# Nanobody design against a PemK/MazF family toxin

The target is a type II toxin-antitoxin system PemK/MazF family toxin from Faecalibacterium prausnitzii.

Target sequence: MNGCFHRGEIYHILPEDNETGSEQYSGRPAIIVSNEANNKFAPTLEVVYLTTKPKKALPTHVSIEAARFRSIALCEQVHTVAKTRVGDYIDKLSKYEVEDVDAAIVISLGLENALAAARK

Starting nanobody, numbered sequentially: QVQLAESGGGLVQAGGSLRLSCAASGRTSSLLTQGWFRQAPGKERDFVAGIFVSTGFTYYADSVKGRFTITRDNYKNTLYLQMDSLKPEDTAVYYCKGLHLSADGDYLESVWGQGTLVTVSS

Predicted starting complex, target first:
């Protein structure tokens, strides 16, 4: 029973295929971005991965200071992962980092105009 | 490089109003969002209000909805926060914040103003 996943928390996400050696079982760091109801009840989470070395510059990449290193959140790449792949807790985003990631996801999914139009 | 400078803070009685300003200078075309955060003593910076620069879409923390209004003058590159029906709980240092594309174009990062103190007396 691990009903403690919250938006903005950073965990290692373990590989789906158990092909790696024991020394490589640390997984990839990722930010939980799914809503709180999903985090509590669903068997999966939506996550955004962190990297120190993005291969390509994109306007949806967000600089993150949480996780004890300078990292980049790849907000254009939202992934669904099973809760069984969730490894160790690393850290959580500050409140402003959550806002930055949220803004980048809105931009990445093309939602800016839809949100503005819905207000009218 | 983007620089942000707040003004308009001060002392006001509960129930009163105040308008904060934030002038942006430098590479202002790199801004994607702007917003206001506030920090009370001993607490982390909390979100107050935000705006998407390109569309003008605004969003607010629940605690300030209906009382605060964020606007942006895109010609002047100036962000405003109109604060009405102020409460003692609104007392904080208010920070202007922008999410902008880094100078090398590789990622988005936040930039902050220096902060302006708002004190609401009962």
């Amino acid at each position: 029973m691990n009903g403690c996943f919250h938006r903005g928390e950073i965990y290692h996400i373990l590989p789906e295929d158990n092909e790696t050696g024991s020394e490589q079982y640390s997984g990839r760091p990722a930010i939980i971005v799914s809503n709180e109801a999903n985090n509590k009840f669903a068997p999966t989470l939506e996550v955004v991965y962190l990297t120190t070395k993005p291969k390509k510059a994109l306007p949806t990449h967000v600089s993150i200071e949480a996780a004890r290193f300078r990292s980049i959140a790849l907000c254009e790449q939202v992934h669904t992962v099973a809760k069984t792949r969730v490894g160790d807790y690393i850290d959580k985003l500050s409140k402003y980092e959550v806002e930055d990631v949220d803004a980048a996801i809105v931009i990445s999914l093309g939602l800016e105009n839809a949100l503005a139009a819905a207000r009218k | 490089q983007v620089q942000l400078a707040e003004s308009g803070g001060g002392l006001v009685q509960a129930g009163g109003s105040l308008r904060l300003s934030c002038a942006a200078s430098g590479r202002t075309s790199s801004l994607l969002t702007q917003g206001w955060f506030r920090q009370a003593p001993g607490k982390e910076r909390d979100f107050v209000a935000g705006i998407f620069v390109s569309t003008g879409f605004t969003y607010y923390a629940d605690s300030v909805k209906g009382r605060f209004t964020i606007t942006r003058d895109n010609y002047k590159n100036t962000l405003y926060l109109q604060m009405d029906s102020l409460k003692p709980e609104d007392t904080a240092v208010y920070y202007c914040k922008g999410l902008h594309l880094s100078a090398d174009g590789d990622y988005l990062e936040s930039v902050w103003g220096q902060g302006t103190l708002v004190t609401v007396s009962s």

Nothing here is measured: every structure and every effect on binding is a model's prediction.

## Around target D100 and E112

Round 1 pairs S54Q with S110R, and predicted binding is stronger. In CDR3, S110 hydrogen-bonds to target D100; arginine makes this a salt bridge, still rests against target Y96, and reaches the backbone of target S63. In CDR2, Q54 gives up serine's hydrogen bond to target E112. Arginine is the likelier source of the gain, though neither mutation is tested alone. Both enter the baseline.

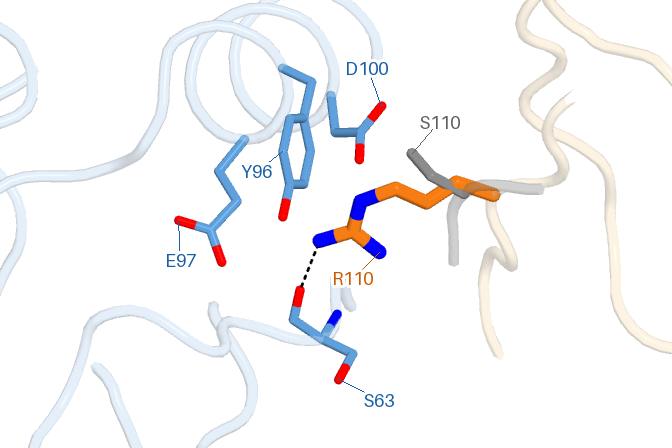
S110R near target S63, Y96 and D100, with the old side chain gray, the new one orange and target residues blue. Here and below, any dashes link polar atoms that lie close in one sampled model; the text goes by what most predictions agree on, which may be fewer bonds.

With T33S and L99R in round 2, predicted affinity decreases sharply, and the model cannot place the nanobody reliably. In the baseline, T33 of CDR1 only grazes target E99 and A103, while L99 of CDR3 lies against target D100. Arginine may fit that space poorly despite the nearby acid, but T33S could also be responsible. Both are dropped.

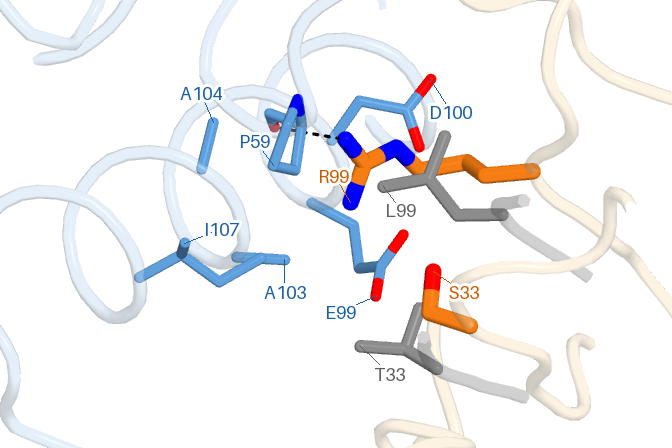
L99R and T33S near target E99, D100 and A103.

Round 3 tries Y107N and R110Y. Predicted binding is much weaker, with no dependable pose. The pair removes the ring lying against target H61 and the charge paired with target D100, and either loss could matter. The baseline stands.

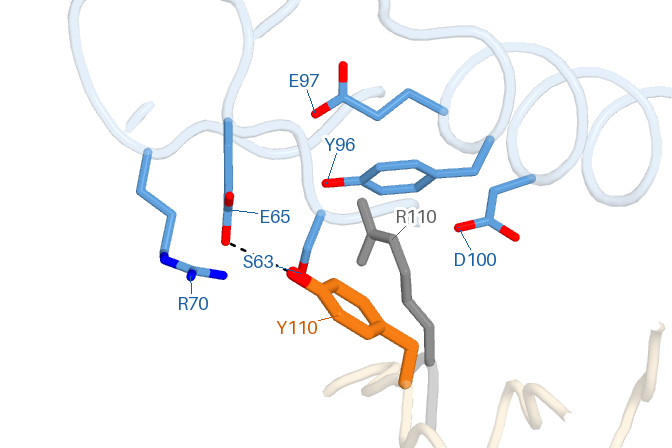
R110Y near target S63, Y96 and D100.

## The CDR2 loop and CDR3 contacts

Predicted affinity increases with T55G and D106N in round 4. Glycine gives up threonine's contact with target E112 and only brushes target N113 and A116, while the binder's Q54 settles against E112. In CDR3, N106 retains aspartate's contact with target A57 and its backbone hydrogen bond to target L58. Extra freedom in CDR2 or one less negative charge might explain the gain. Both are kept.

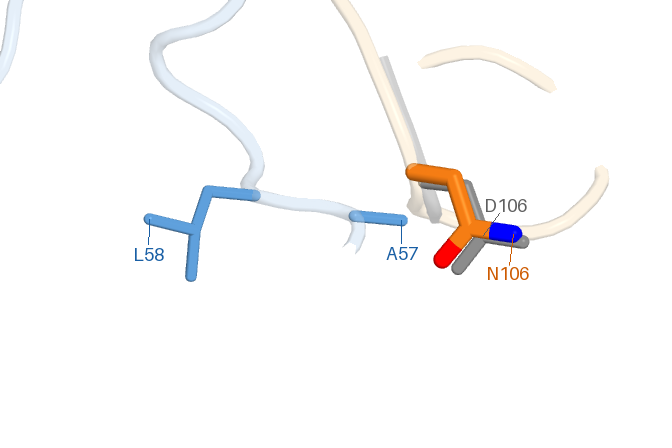
D106N beside target A57 and L58.

Round 5 combines G55L with L99Q, and predicted binding is far weaker. No reliable complex emerges. Leucine might crowd the turn near target N113 and A116, while glutamine puts a polar group where L99 meets target D100. Neither is retained.

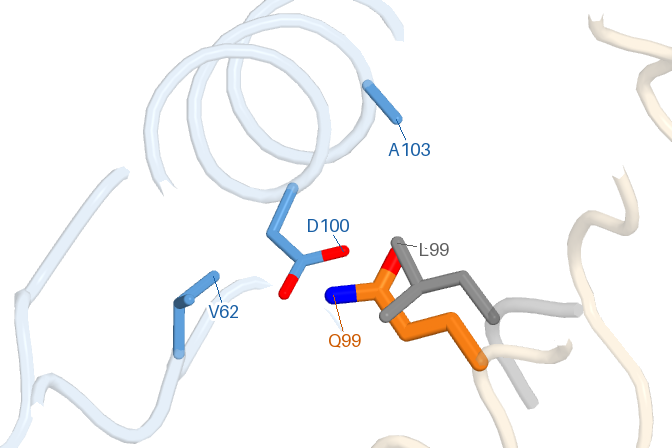
L99Q near target V62, D100 and A103.

For F57W alone, in round 6, predicted affinity decreases. Tryptophan meets the same target residues as phenylalanine (L115, A116 and R119), but the binder's Q54 loses its contact with target E112. The larger ring may disturb CDR2 without gaining new partners, and F57 stays.

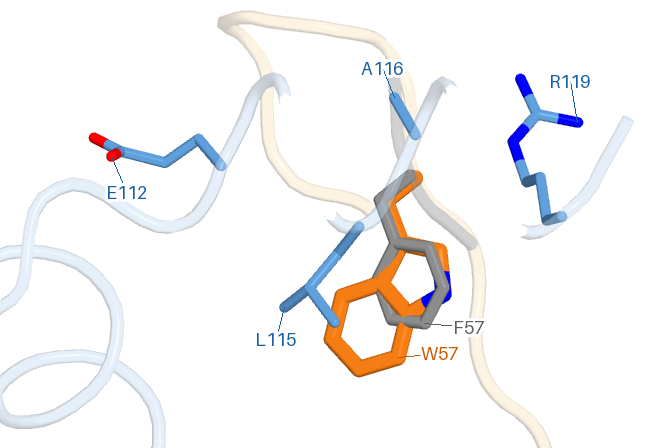
F57W among target E112, L115, A116 and R119.

## Around target I107, D100 and L115

Round 7 makes the CDR1 mutation L32K, and predicted binding is stronger. Like leucine, lysine touches target I107, presumably through its hydrocarbon stem. Elsewhere, the binder's K97 gains contact with target Y96 and its L108 with target V62. Lysine forms no salt bridge, so the contacts explain the gain only partly. K32 joins the baseline.

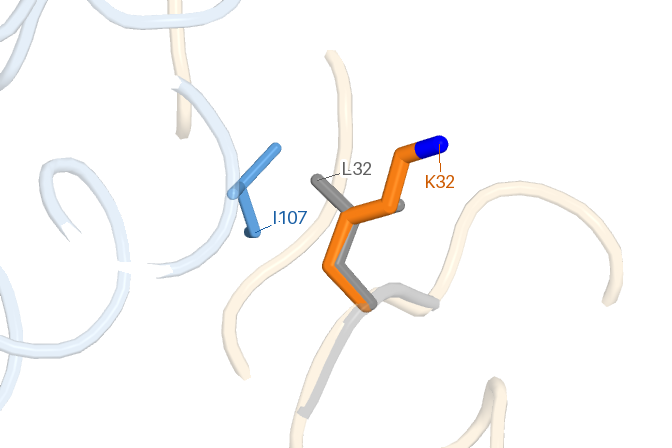
L32K beside target I107.

Q54N and R110I follow in round 8, where predicted affinity decreases steeply and the pose is uncertain. Asparagine shortens the side chain touching target E112, and isoleucine cannot supply arginine's bonds to target D100 and S63. Together with round 3, this suggests that R110 matters, although both replacements come with a second mutation. The pair is discarded.

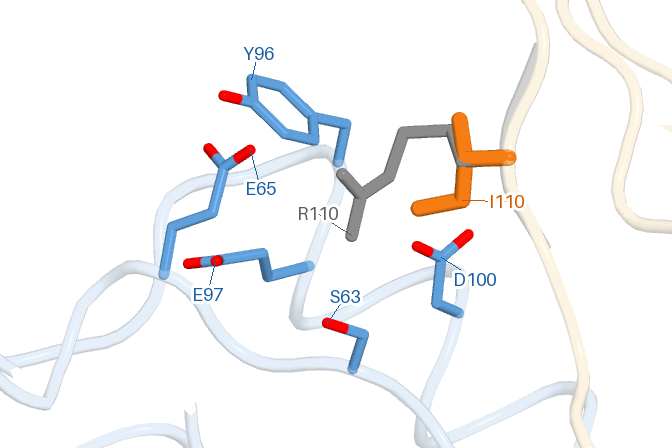
R110I, laid onto the earlier design's pose, near target S63, Y96 and D100.

In round 9, F57Y, L101V and Y107L together increase predicted affinity. Y57 stays against target L115 and A116 but leaves R119. The smaller CDR3 residues preserve their contacts, V101 with target P59 and L107 with target H61, so position 107 does not appear to need a ring. The binder also loses T58's backbone hydrogen bond to target R119 and K97's contact with target Y96. These contacts do not account for the improvement. All three mutations are carried forward.

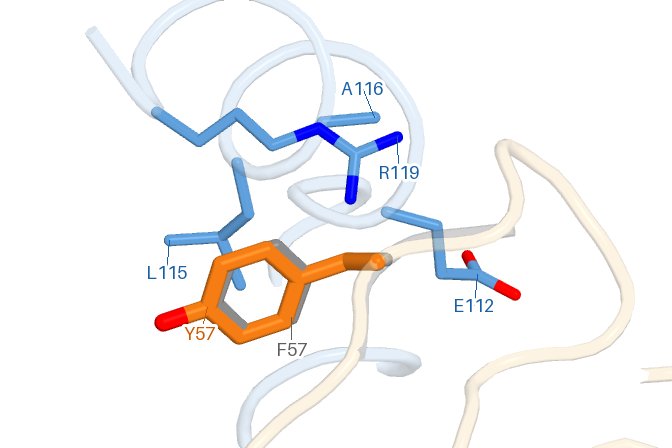
F57Y near target L115, A116 and R119.

## Target helices around E99, A103 and L115

Round 10 introduces F52M and Y57E; predicted binding is much weaker. In CDR2, F52 spans target A103, V106 and E112, whereas methionine touches only E112. E57 keeps target L115 but loses A116. A new backbone hydrogen bond from the binder's G55 to target N113 seems a poor trade for the lost nonpolar packing, and the baseline is unchanged.

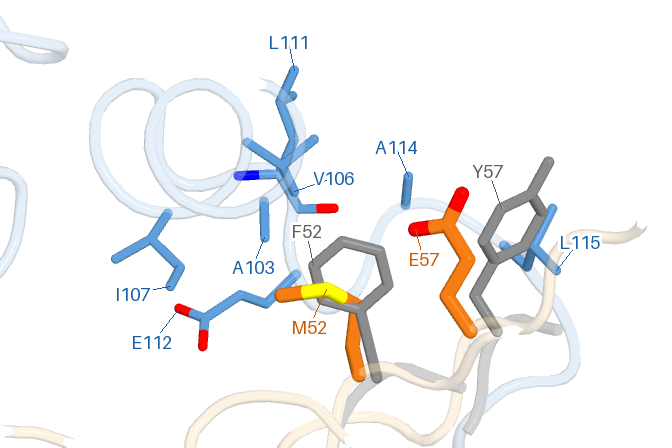
F52M and Y57E near target A103, V106, E112 and L115.

Predicted affinity decreases greatly under Y59H, L99Q and L108I in round 11. In CDR2, H59 preserves tyrosine's hydrogen bond to target E99 but not its packing. Q99 adds a hydrogen bond to the backbone of target D100. In CDR3, I108 keeps the backbone bond to target H61 but trades target P59 and A104 for V62. Lost packing may outweigh the extra bond, and none of the three is adopted.

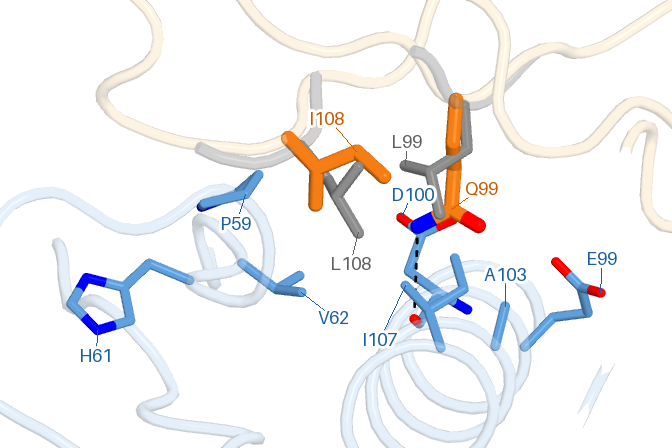
L108I and L99Q near target P59, H61, V62 and D100.

Round 12 tests Y59D with L107T, and predicted binding is again far weaker. D59 abandons target E99 for a salt bridge with target R119, to which the binder's T58 regains its backbone hydrogen bond. T107 still touches target H61. Losing tyrosine's hold on E99 is a plausible cause, though threonine may contribute. Both are set aside.

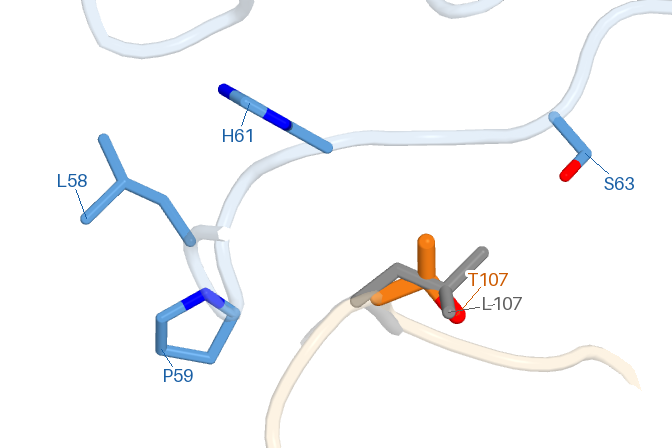
L107T near target L58, P59 and H61.

Y57P, in round 13, decreases predicted affinity. Proline keeps target L115 and A116 and adds E112, while the binder's F52 reaches target I107. The added contacts do not explain the result; proline may constrain the CDR2 backbone unfavorably. Y57 remains.

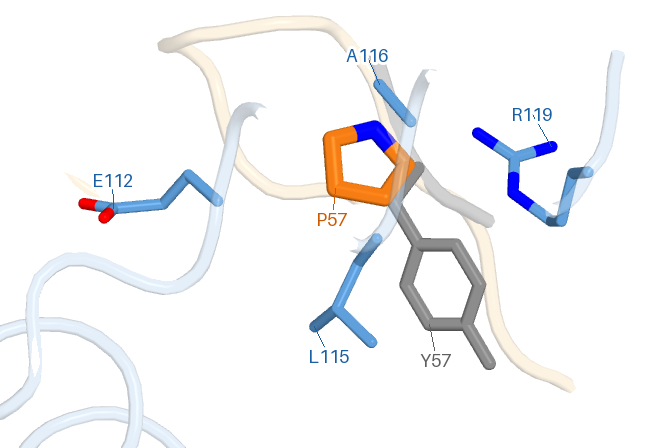
Y57P among target E112, L115 and A116.

## Target I107 and the A57–H61 stretch

Round 14 brings K32Y, and predicted binding is weaker. Tyrosine still touches target I107, but the framework residue E44 loses contact with target K95. Since lysine outperforms both leucine and tyrosine, its charge or flexibility may count for more than hydrophobic bulk. K32 stays.

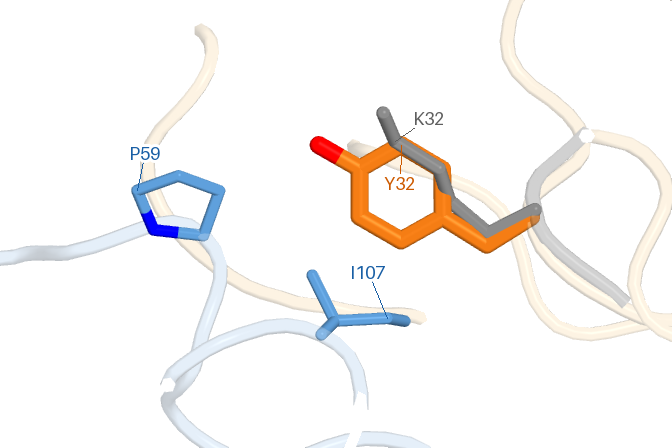
K32Y near target P59 and I107.

With F52I, Y59R and N106R in round 15, predicted affinity decreases substantially. I52 loses target A103, and R106 simply preserves asparagine's contacts. R59 forms a salt bridge with target E99 but lacks tyrosine's packing, and the binder's K97 loses its own bridge to E99, perhaps through competition. The binder's E44 also parts from target K95. The baseline keeps its residues.

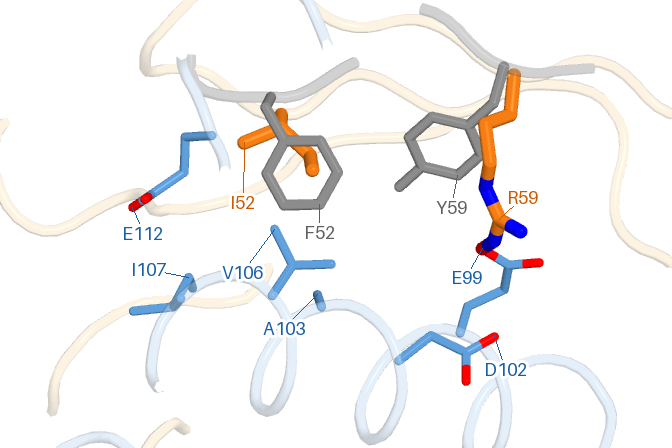
F52I and Y59R near target E99, A103 and V106.

Round 16 tries L108W, for which predicted binding is weaker. Tryptophan retains leucine's contacts, adds target T60 and I107, and hydrogen-bonds to the backbone of target P59. The binder's F52 and T58 also gain contacts. However, its K32 loses target I107, V101 loses target P59, and N106 loses the backbone bond to target L58. The large ring seems to displace its neighbors, and it is not kept.

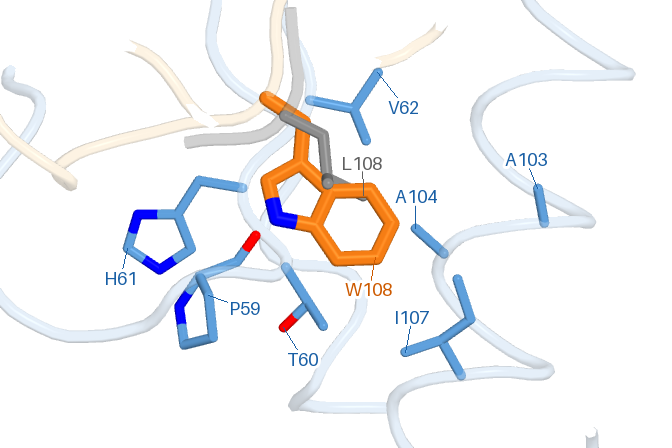
L108W among target P59, T60, A104 and I107.

## The interface as a whole

The best design is the round 9 baseline, carrying L32K, S54Q, T55G, F57Y, L101V, D106N, Y107L and S110R. Its interface is modelled with confidence, and its predicted binding is far stronger than the starting nanobody's.

Final sequence: QVQLAESGGGLVQAGGSLRLSCAASGRTSSLKTQGWFRQAPGKERDFVAGIFVQGGYTYYADSVKGRFTITRDNYKNTLYLQMDSLKPEDTAVYYCKGLHVSADGNLLERVWGQGTLVTVSS

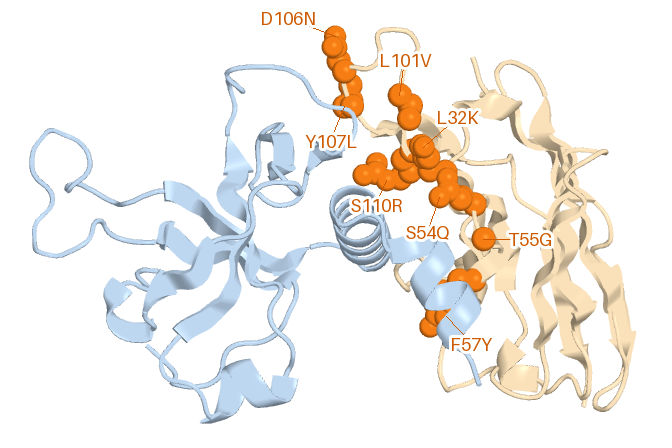
The final complex, with the target pale blue, the binder pale orange and side chains that differ from the start as orange spheres.

The predictions favor a binder that meets target E99 and D100 with positive charge from K97 and R110, alongside Y59 against E99 and L99 against D100. Framework residues, never varied here, complete that face: F37, F47 and W112 cover target Y96 and E99, and D46 pairs with target K95.

In CDR2, the favored combination is phenylalanine at 52 over target A103 and V106, Q54 against target E112, glycine at 55, and tyrosine or phenylalanine at 57 over target L115 and A116. Lysine is preferred at binder position 32, beside target I107. Along target A57–H61, the predictions favor backbone hydrogen bonds from N106 and L108, with modest aliphatic side chains at binder positions 101, 107 and 108.

They disfavor tryptophan at 57 or 108, proline at 57 and tyrosine at 32, each tested alone. Replacing F52, Y59, L99 or R110 also looks risky, although that evidence comes only from combined mutations. An added contact or salt bridge is no guarantee of stronger predicted binding, especially when it costs existing packing.